The target is a CENP-V/GFA domain-containing protein from Gammaproteobacteria.

Target sequence: MQTYTGCCLCGQSHFTVDLKSLDVYACHCTLCQKWSGGIAMYLEASGHPMMDPDAPEAAFYASSSRSERYFCSGCGSPLWFKLTDPLRYFIPWTLLELSEYDRRRLILAAEIYTETQPTFCGLTGQYARLSGKEVDALDITH

Starting binder sequence: GERIEVDLSDFTEEEKRQILAEFRDEKGFNENRKAYKAAKAAGDKDLAYYLKYLFWAAVELMQ

In silico complex, binder last:
Amino acid sequence: MQTYTGCCLCGQSHFTVDLKSLDVYACHCTLCQKWSGGIAMYLEASGHPMMDPDAPEAAFYASSSRSERYFCSGCGSPLWFKLTDPLRYFIPWTLLELSEYDRRRLILAAEIYTETQPTFCGLTGQYARLSGKEVDALDITH
Amino acid sequence: GERIEVDLSDFTEEEKRQILAEFRDEKGFNENRKAYKAAKAAGDKDLAYYLKYLFWAAVELMQ
């Protein structure tokens, strides 16, 4: 795991986060689509993101009984998606201030929740494709 | 806010242990941020700097 910094669109919500890997997951679930306006592409954090002391308090919305979606209180940028049981954090990859070396190491590891993917929308390339049921089964083995 | 440079040798082993205990979860970081903003609002520049220093010390200790 390595430490990275990230920031929202307006630059106010600056944070530090440890990432499990540079594996990107493209989520097609309906909640993520509504929140992102498209395909949501996340990196998984090793722990909670650490908002800089001078950053404004992040706002959040409890989008389900076990999920919360944090966003910049100034500009509305999605900051991270939090699962509460088990506790997991997912960061939109575009927020991360990655070096050129790290950007080249990003890979799209899988598309998930593909049962709700719109027919007009797809990614170039060939990737693992997992239903929500398959994702839940894999998360149990962690 | 800009990250400040932290020298971990500024802390005793007991102080490092206390920092790790205080910052072990999301609540600890949120309480530090709350205290920092209160110190800034009160104009207590020394306390505000110290709390910001502790934040970055915690980040360094967890890496």

All structures and outcomes here come from computational predictions, not measurements.

Round 1. What does F55D do to the starting binder, our first reference? F55, in helix 3, rests against target M50, M51, D52 and P53.

Result: It is predicted to weaken binding greatly, and no reliable pose emerges. A charge probably suits this partly nonpolar patch poorly.

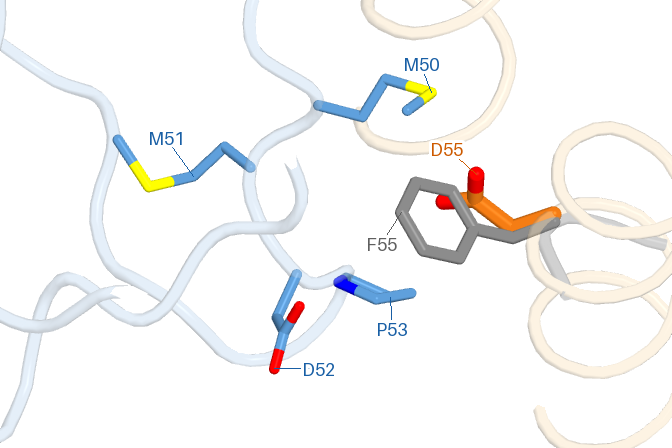
F55D laid onto the earlier pose, with the old side chain gray, the new one orange and target M50 to P53 blue. These views use one predicted model apiece and draw its polar contacts as dashes; only those that persist from model to model count as bonds in the text.

Round 2. What about F29L, in helix 2, where phenylalanine touches target H48 and M50?

Result: Predicted binding strengthens, making this the reference. Leucine keeps both partners, while binder F23 and M62 reach target M50 and binder R24 pairs with target D18. The smaller side chain may let its neighbors settle closer.

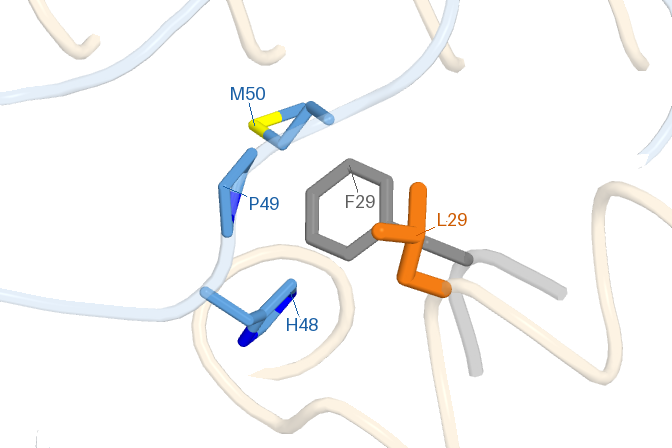
F29L beside target H48, P49 and M50.

Round 3. Does Q63T matter? This terminal glutamine lies against target T3.

Result: Predicted binding is essentially unchanged, so the reference stays. Threonine also touches T3, suggesting that either side chain serves.

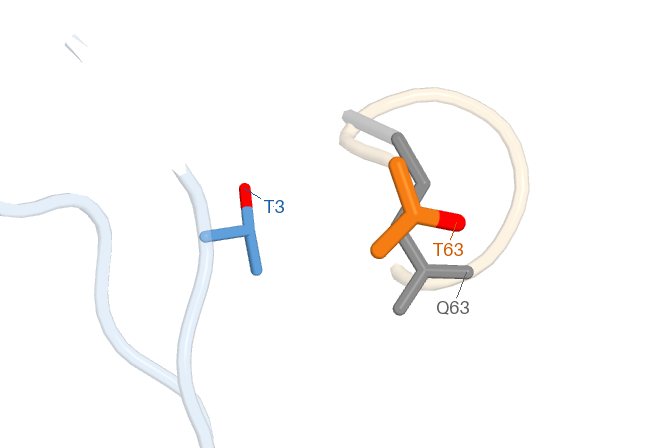
Q63T beside target T3.

Round 4. How does M62H fare, replacing a helix 3 methionine that contacts target M50?

Result: The edit is predicted to weaken binding. Histidine only grazes target D18 and M50, and binder R24 loses its salt bridge. A flexible, nonpolar chain likely fits better.

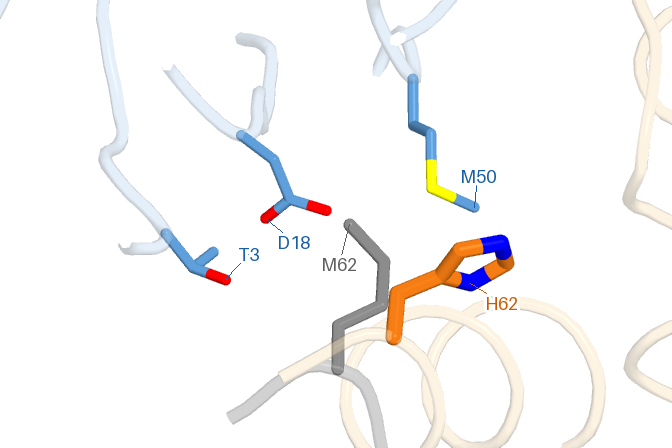
M62H near target T3, D18 and M50.

Round 5. What follows from R33K and K37M in helix 2? R33 hydrogen-bonds to the target backbone at D52, A55 and P56 and pairs with E57; K37 bonds to target A55's backbone.

Result: Binding is expected to weaken. K33 bonds to the target backbone at P53 and A55 but misses E57, and M37 makes no lasting contact. Either loss could be responsible.

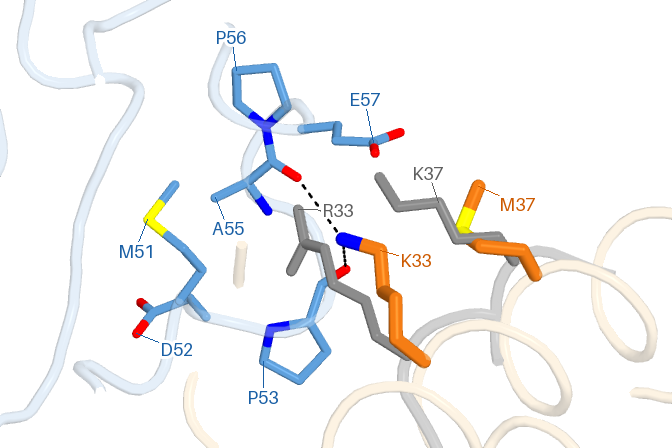
R33K and K37M along the target loop from M51 to E57.

Round 6. What happens with D25S and L29F? Loop residue D25 brushes target H48, while L29 touches target H48 and M50.

Result: The pair is predicted to strengthen binding greatly and becomes the reference. F29 adds contact with target M51, whose backbone now bonds to binder R33. Only D25S separates this design from the start, so serine appears helpful, though its still-faint contact with H48 does not explain why.

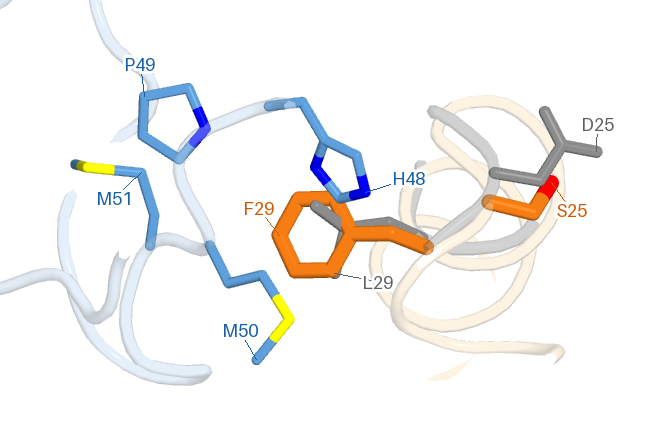
L29F and D25S near target H48 to M51.

Round 7. What do R33M and K37V do? R33 bonds to the target backbone at M51, D52 and A55 and pairs with E57; K37 bonds to that backbone at P53 and A55.

Result: Predicted binding weakens sharply, with no dependable placement of the binder. Neither new side chain can donate hydrogen bonds, which probably leaves the target loop unanchored.

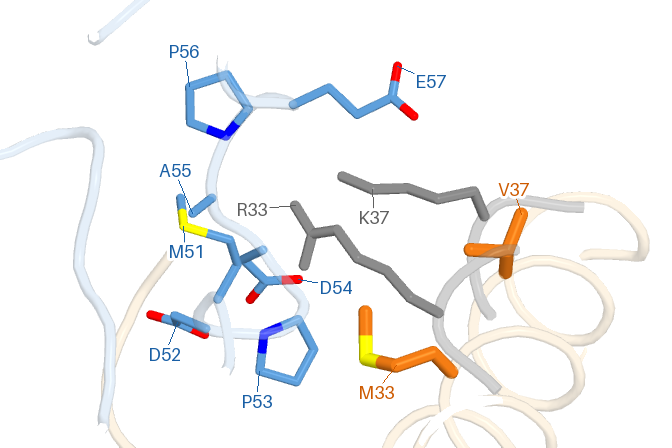
R33M and K37V with target M51 to E57.

Round 8. How do F29Y and W56Y compare with the reference? F29 touches target H48, M50 and M51; W56, in helix 3, touches target D52 and P53.

Result: Predicted binding holds about level, and neither edit is kept. Y29 takes over from binder R33 in bonding to target M51's backbone, while Y56 touches only target P53. The edits may be neutral or may cancel.

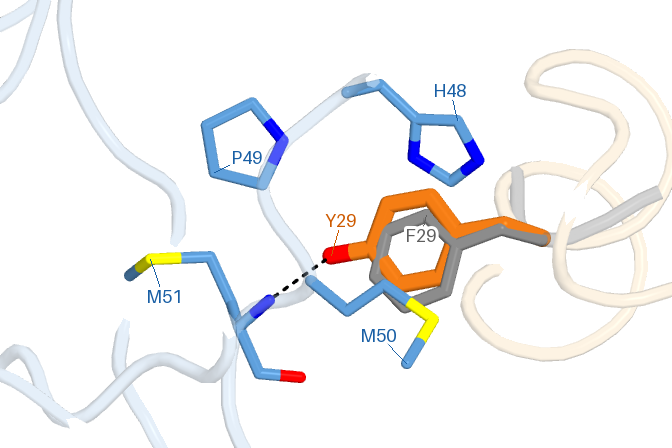
F29Y beside target H48 to M51.

Round 9. What comes of F29W with R33K? F29 sits against target H48, M50 and M51, and R33 holds the target's loop backbone and E57.

Result: A large weakening of binding is predicted. Tryptophan keeps the same partners, but lysine retains only the E57 salt bridge. Lost backbone bonds are a plausible cause, though the bulkier ring may contribute.

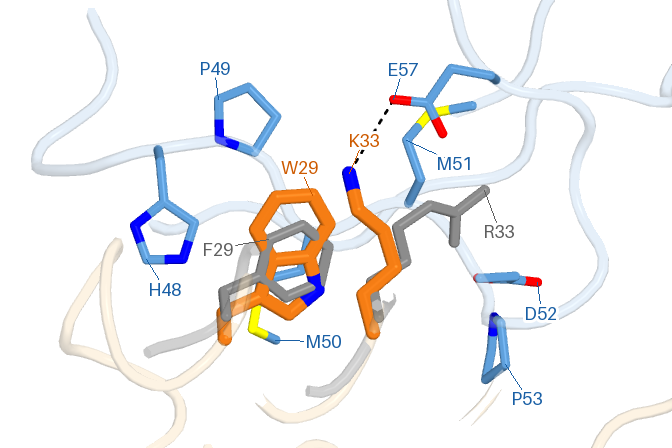
F29W and R33K with target H48 to P53 and E57.

Round 10. What about F23T and W56V? F23, in helix 1, bonds through its backbone to target H48, and W56 covers target D52 and P53.

Result: Together they are predicted to weaken binding greatly. T23 keeps its bond and touches target M50, but V56 has no stable partner and binder F55 loses M50. Valine may be too short, although its effect is not isolated.

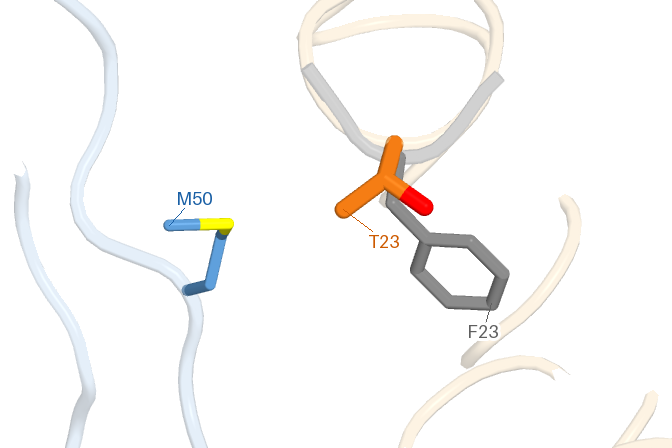
F23T beside target M50.

Round 11. How do R33Q and K52R play out? R33 engages the target's loop backbone and E57; K52, in helix 3, touches target P53 and pairs with D54.

Result: Modelled binding weakens. Q33 bonds only to target M51's backbone, R52 keeps only P53, and binder K37 loses its bonds to the loop. The thinner polar network is the likely cause.

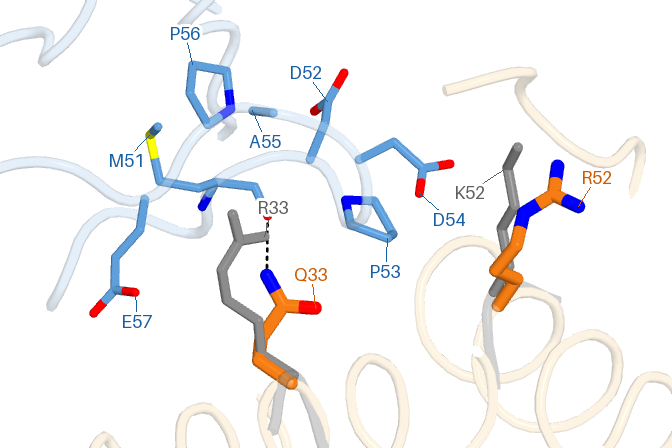
R33Q and K52R along target M51 to E57.

Round 12. What is the effect of E26Q in helix 2? E26 packs and bonds with target H48, forms a salt bridge with K82 and hydrogen-bonds to Y89.

Result: Binding is predicted to weaken severely, and the pose becomes uncertain. Glutamine is similar in size but neutral, which points to the negative charge as important.

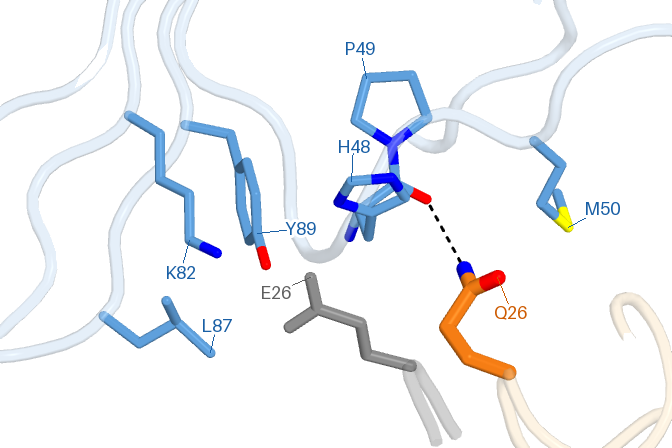
E26Q near target H48, K82 and Y89.

Round 13. What do G1Y and R24N bring? Terminal G1 skims target D54; R24, in helix 1, pairs with target D18 and bonds through its backbone to H48.

Result: Predicted binding is much weaker. Y1 reaches target H14 and D52, while N24 keeps the backbone bond without the salt bridge. That loss or the added bulk could be to blame.

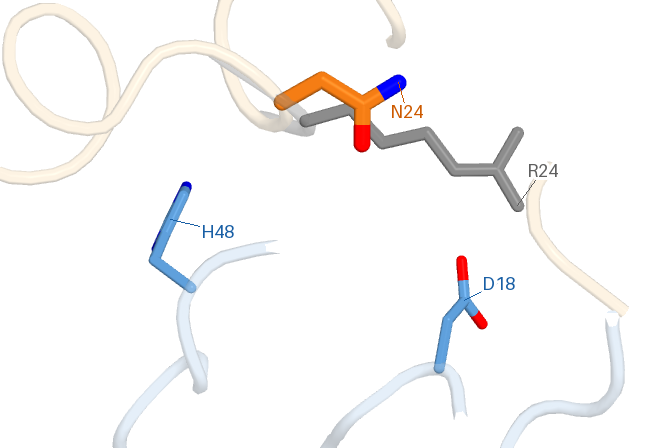
R24N beside target D18 and H48.

Round 14. How does F29H behave, changing the ring that meets target H48, M50 and M51?

Result: It is predicted to weaken binding greatly. Histidine bonds to target M51's backbone but leaves H48. A smaller, more polar ring probably covers this patch less well.

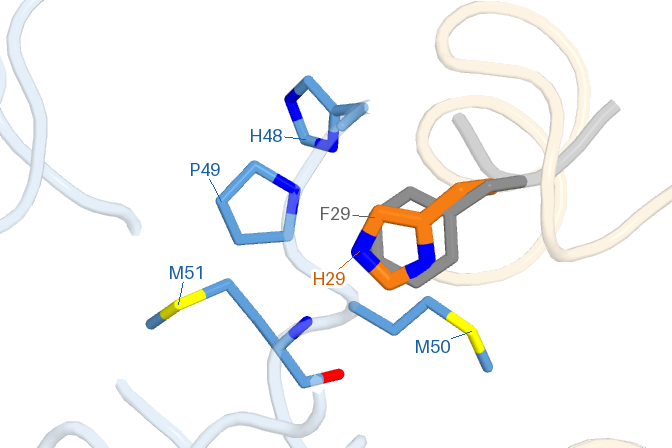
F29H beside target H48 to M51.

Round 15. What does E26R do where glutamate meets target H48, K82 and Y89?

Result: Weaker binding is predicted. The binder shifts, with R26 against target H48 and M50 and its N-terminus reaching target Q12 and H14. Losing the acid likely costs the K82 pairing, and the new contacts may partly compensate.

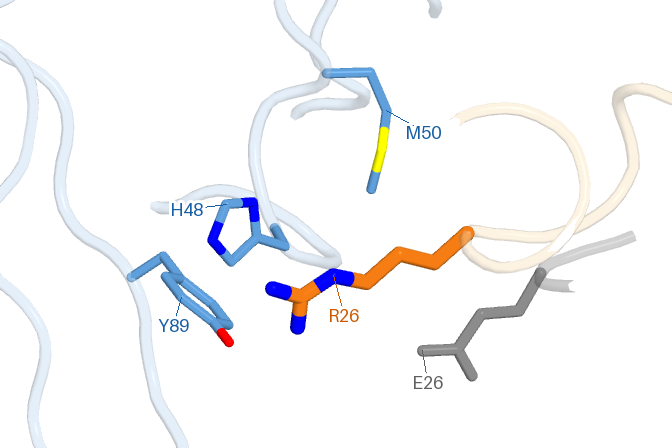
E26R with target H48, M50 and Y89, the old binder laid onto the new pose.

Round 16. And K52L, where lysine lies on target P53 and pairs with D54?

Result: Computed binding weakens steeply. Leucine preserves the P53 contact but cannot form the salt bridge, suggesting that packing alone is insufficient here.

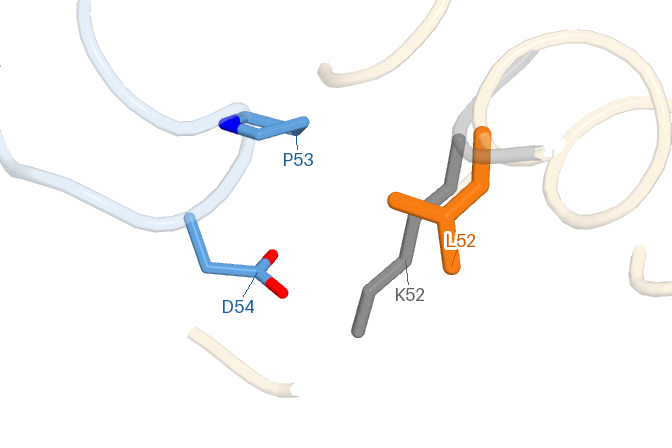
K52L beside target P53 and D54.

Round 17. What happens with F29Y and K37H? F29 contacts target H48, M50 and M51, and K37 bonds to the target backbone at P53 and A55.

Result: These edits are predicted to strengthen binding, and both enter the reference. Y29 bonds to target M51's backbone while still covering H48 and M50, and H37 keeps the P53 bond. Combining packing with a hydrogen bond may help, but F29Y gave no gain alongside W56Y, so neither edit earns sole credit.

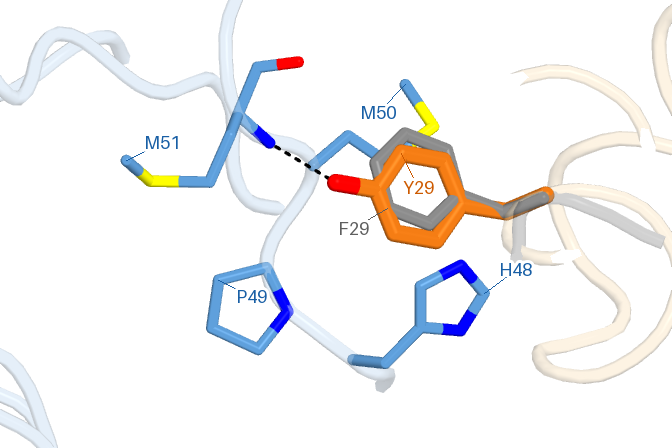
F29Y with target H48 to M51.

Round 18. What does R33L change? R33 now bonds to the target backbone at D52, P53 and A55 and pairs with E57.

Result: The prediction is for far weaker binding. Leucine merely rests on target P53. This single edit supports the idea that the loop needs arginine's reach, charge and hydrogen bonds.

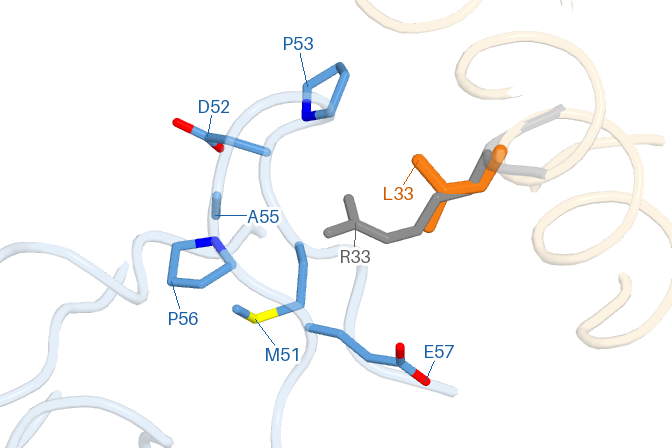
R33L along the target loop from M51 to E57.

Round 19. How do E26D and M62S fare? E26 meets target H48, K82 and Y89; M62 lies against target T3 and M50 and bonds through its backbone to T3.

Result: They are predicted to weaken binding greatly. D26 keeps target K82 and Y89 but trades H48 for L87, and S62 keeps only its backbone bond. Lost packing at either position could explain this.

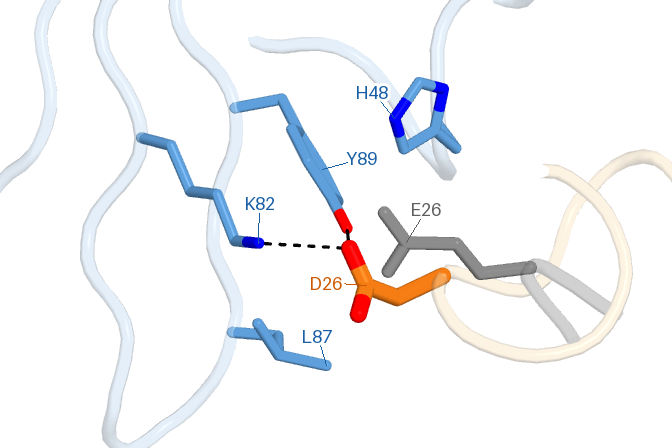
E26D among target H48, K82, L87 and Y89.

The best design is the reference from round 17, carrying D25S, F29Y and K37H. Its interface is modelled with confidence, and it is predicted to bind much more strongly than the start.

Final sequence: GERIEVDLSDFTEEEKRQILAEFRSEKGYNENRKAYHAAKAAGDKDLAYYLKYLFWAAVELMQ

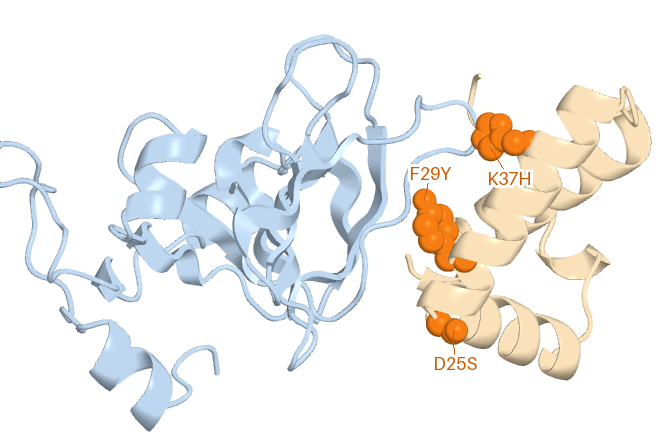
The final complex, with the target pale blue, the binder pale orange and side chains that differ from the start as orange spheres.

The predictions favor a binder that grips the target loop from H48 to E57 through both packing and polar bonds. On the binder, the polar anchors are glutamate at 26 for target K82 and Y89, arginine at 33 for the target's loop backbone and E57, and lysine at 52 for target D54. Packing is best served by tyrosine or phenylalanine at 29, phenylalanine at 55, an aromatic ring at 56 and methionine at 62. Serine is favored at 25 and histidine at 37 alongside Y29, while 63 accepts glutamine or threonine.

The same predictions argue against neutralizing or reversing the charge at 26, making 33 or 52 nonpolar, and placing aspartate at 55 or histidine at 29 or 62. Even swaps that preserve an anchor's charge deserve caution, since each fares worse in the combinations tried.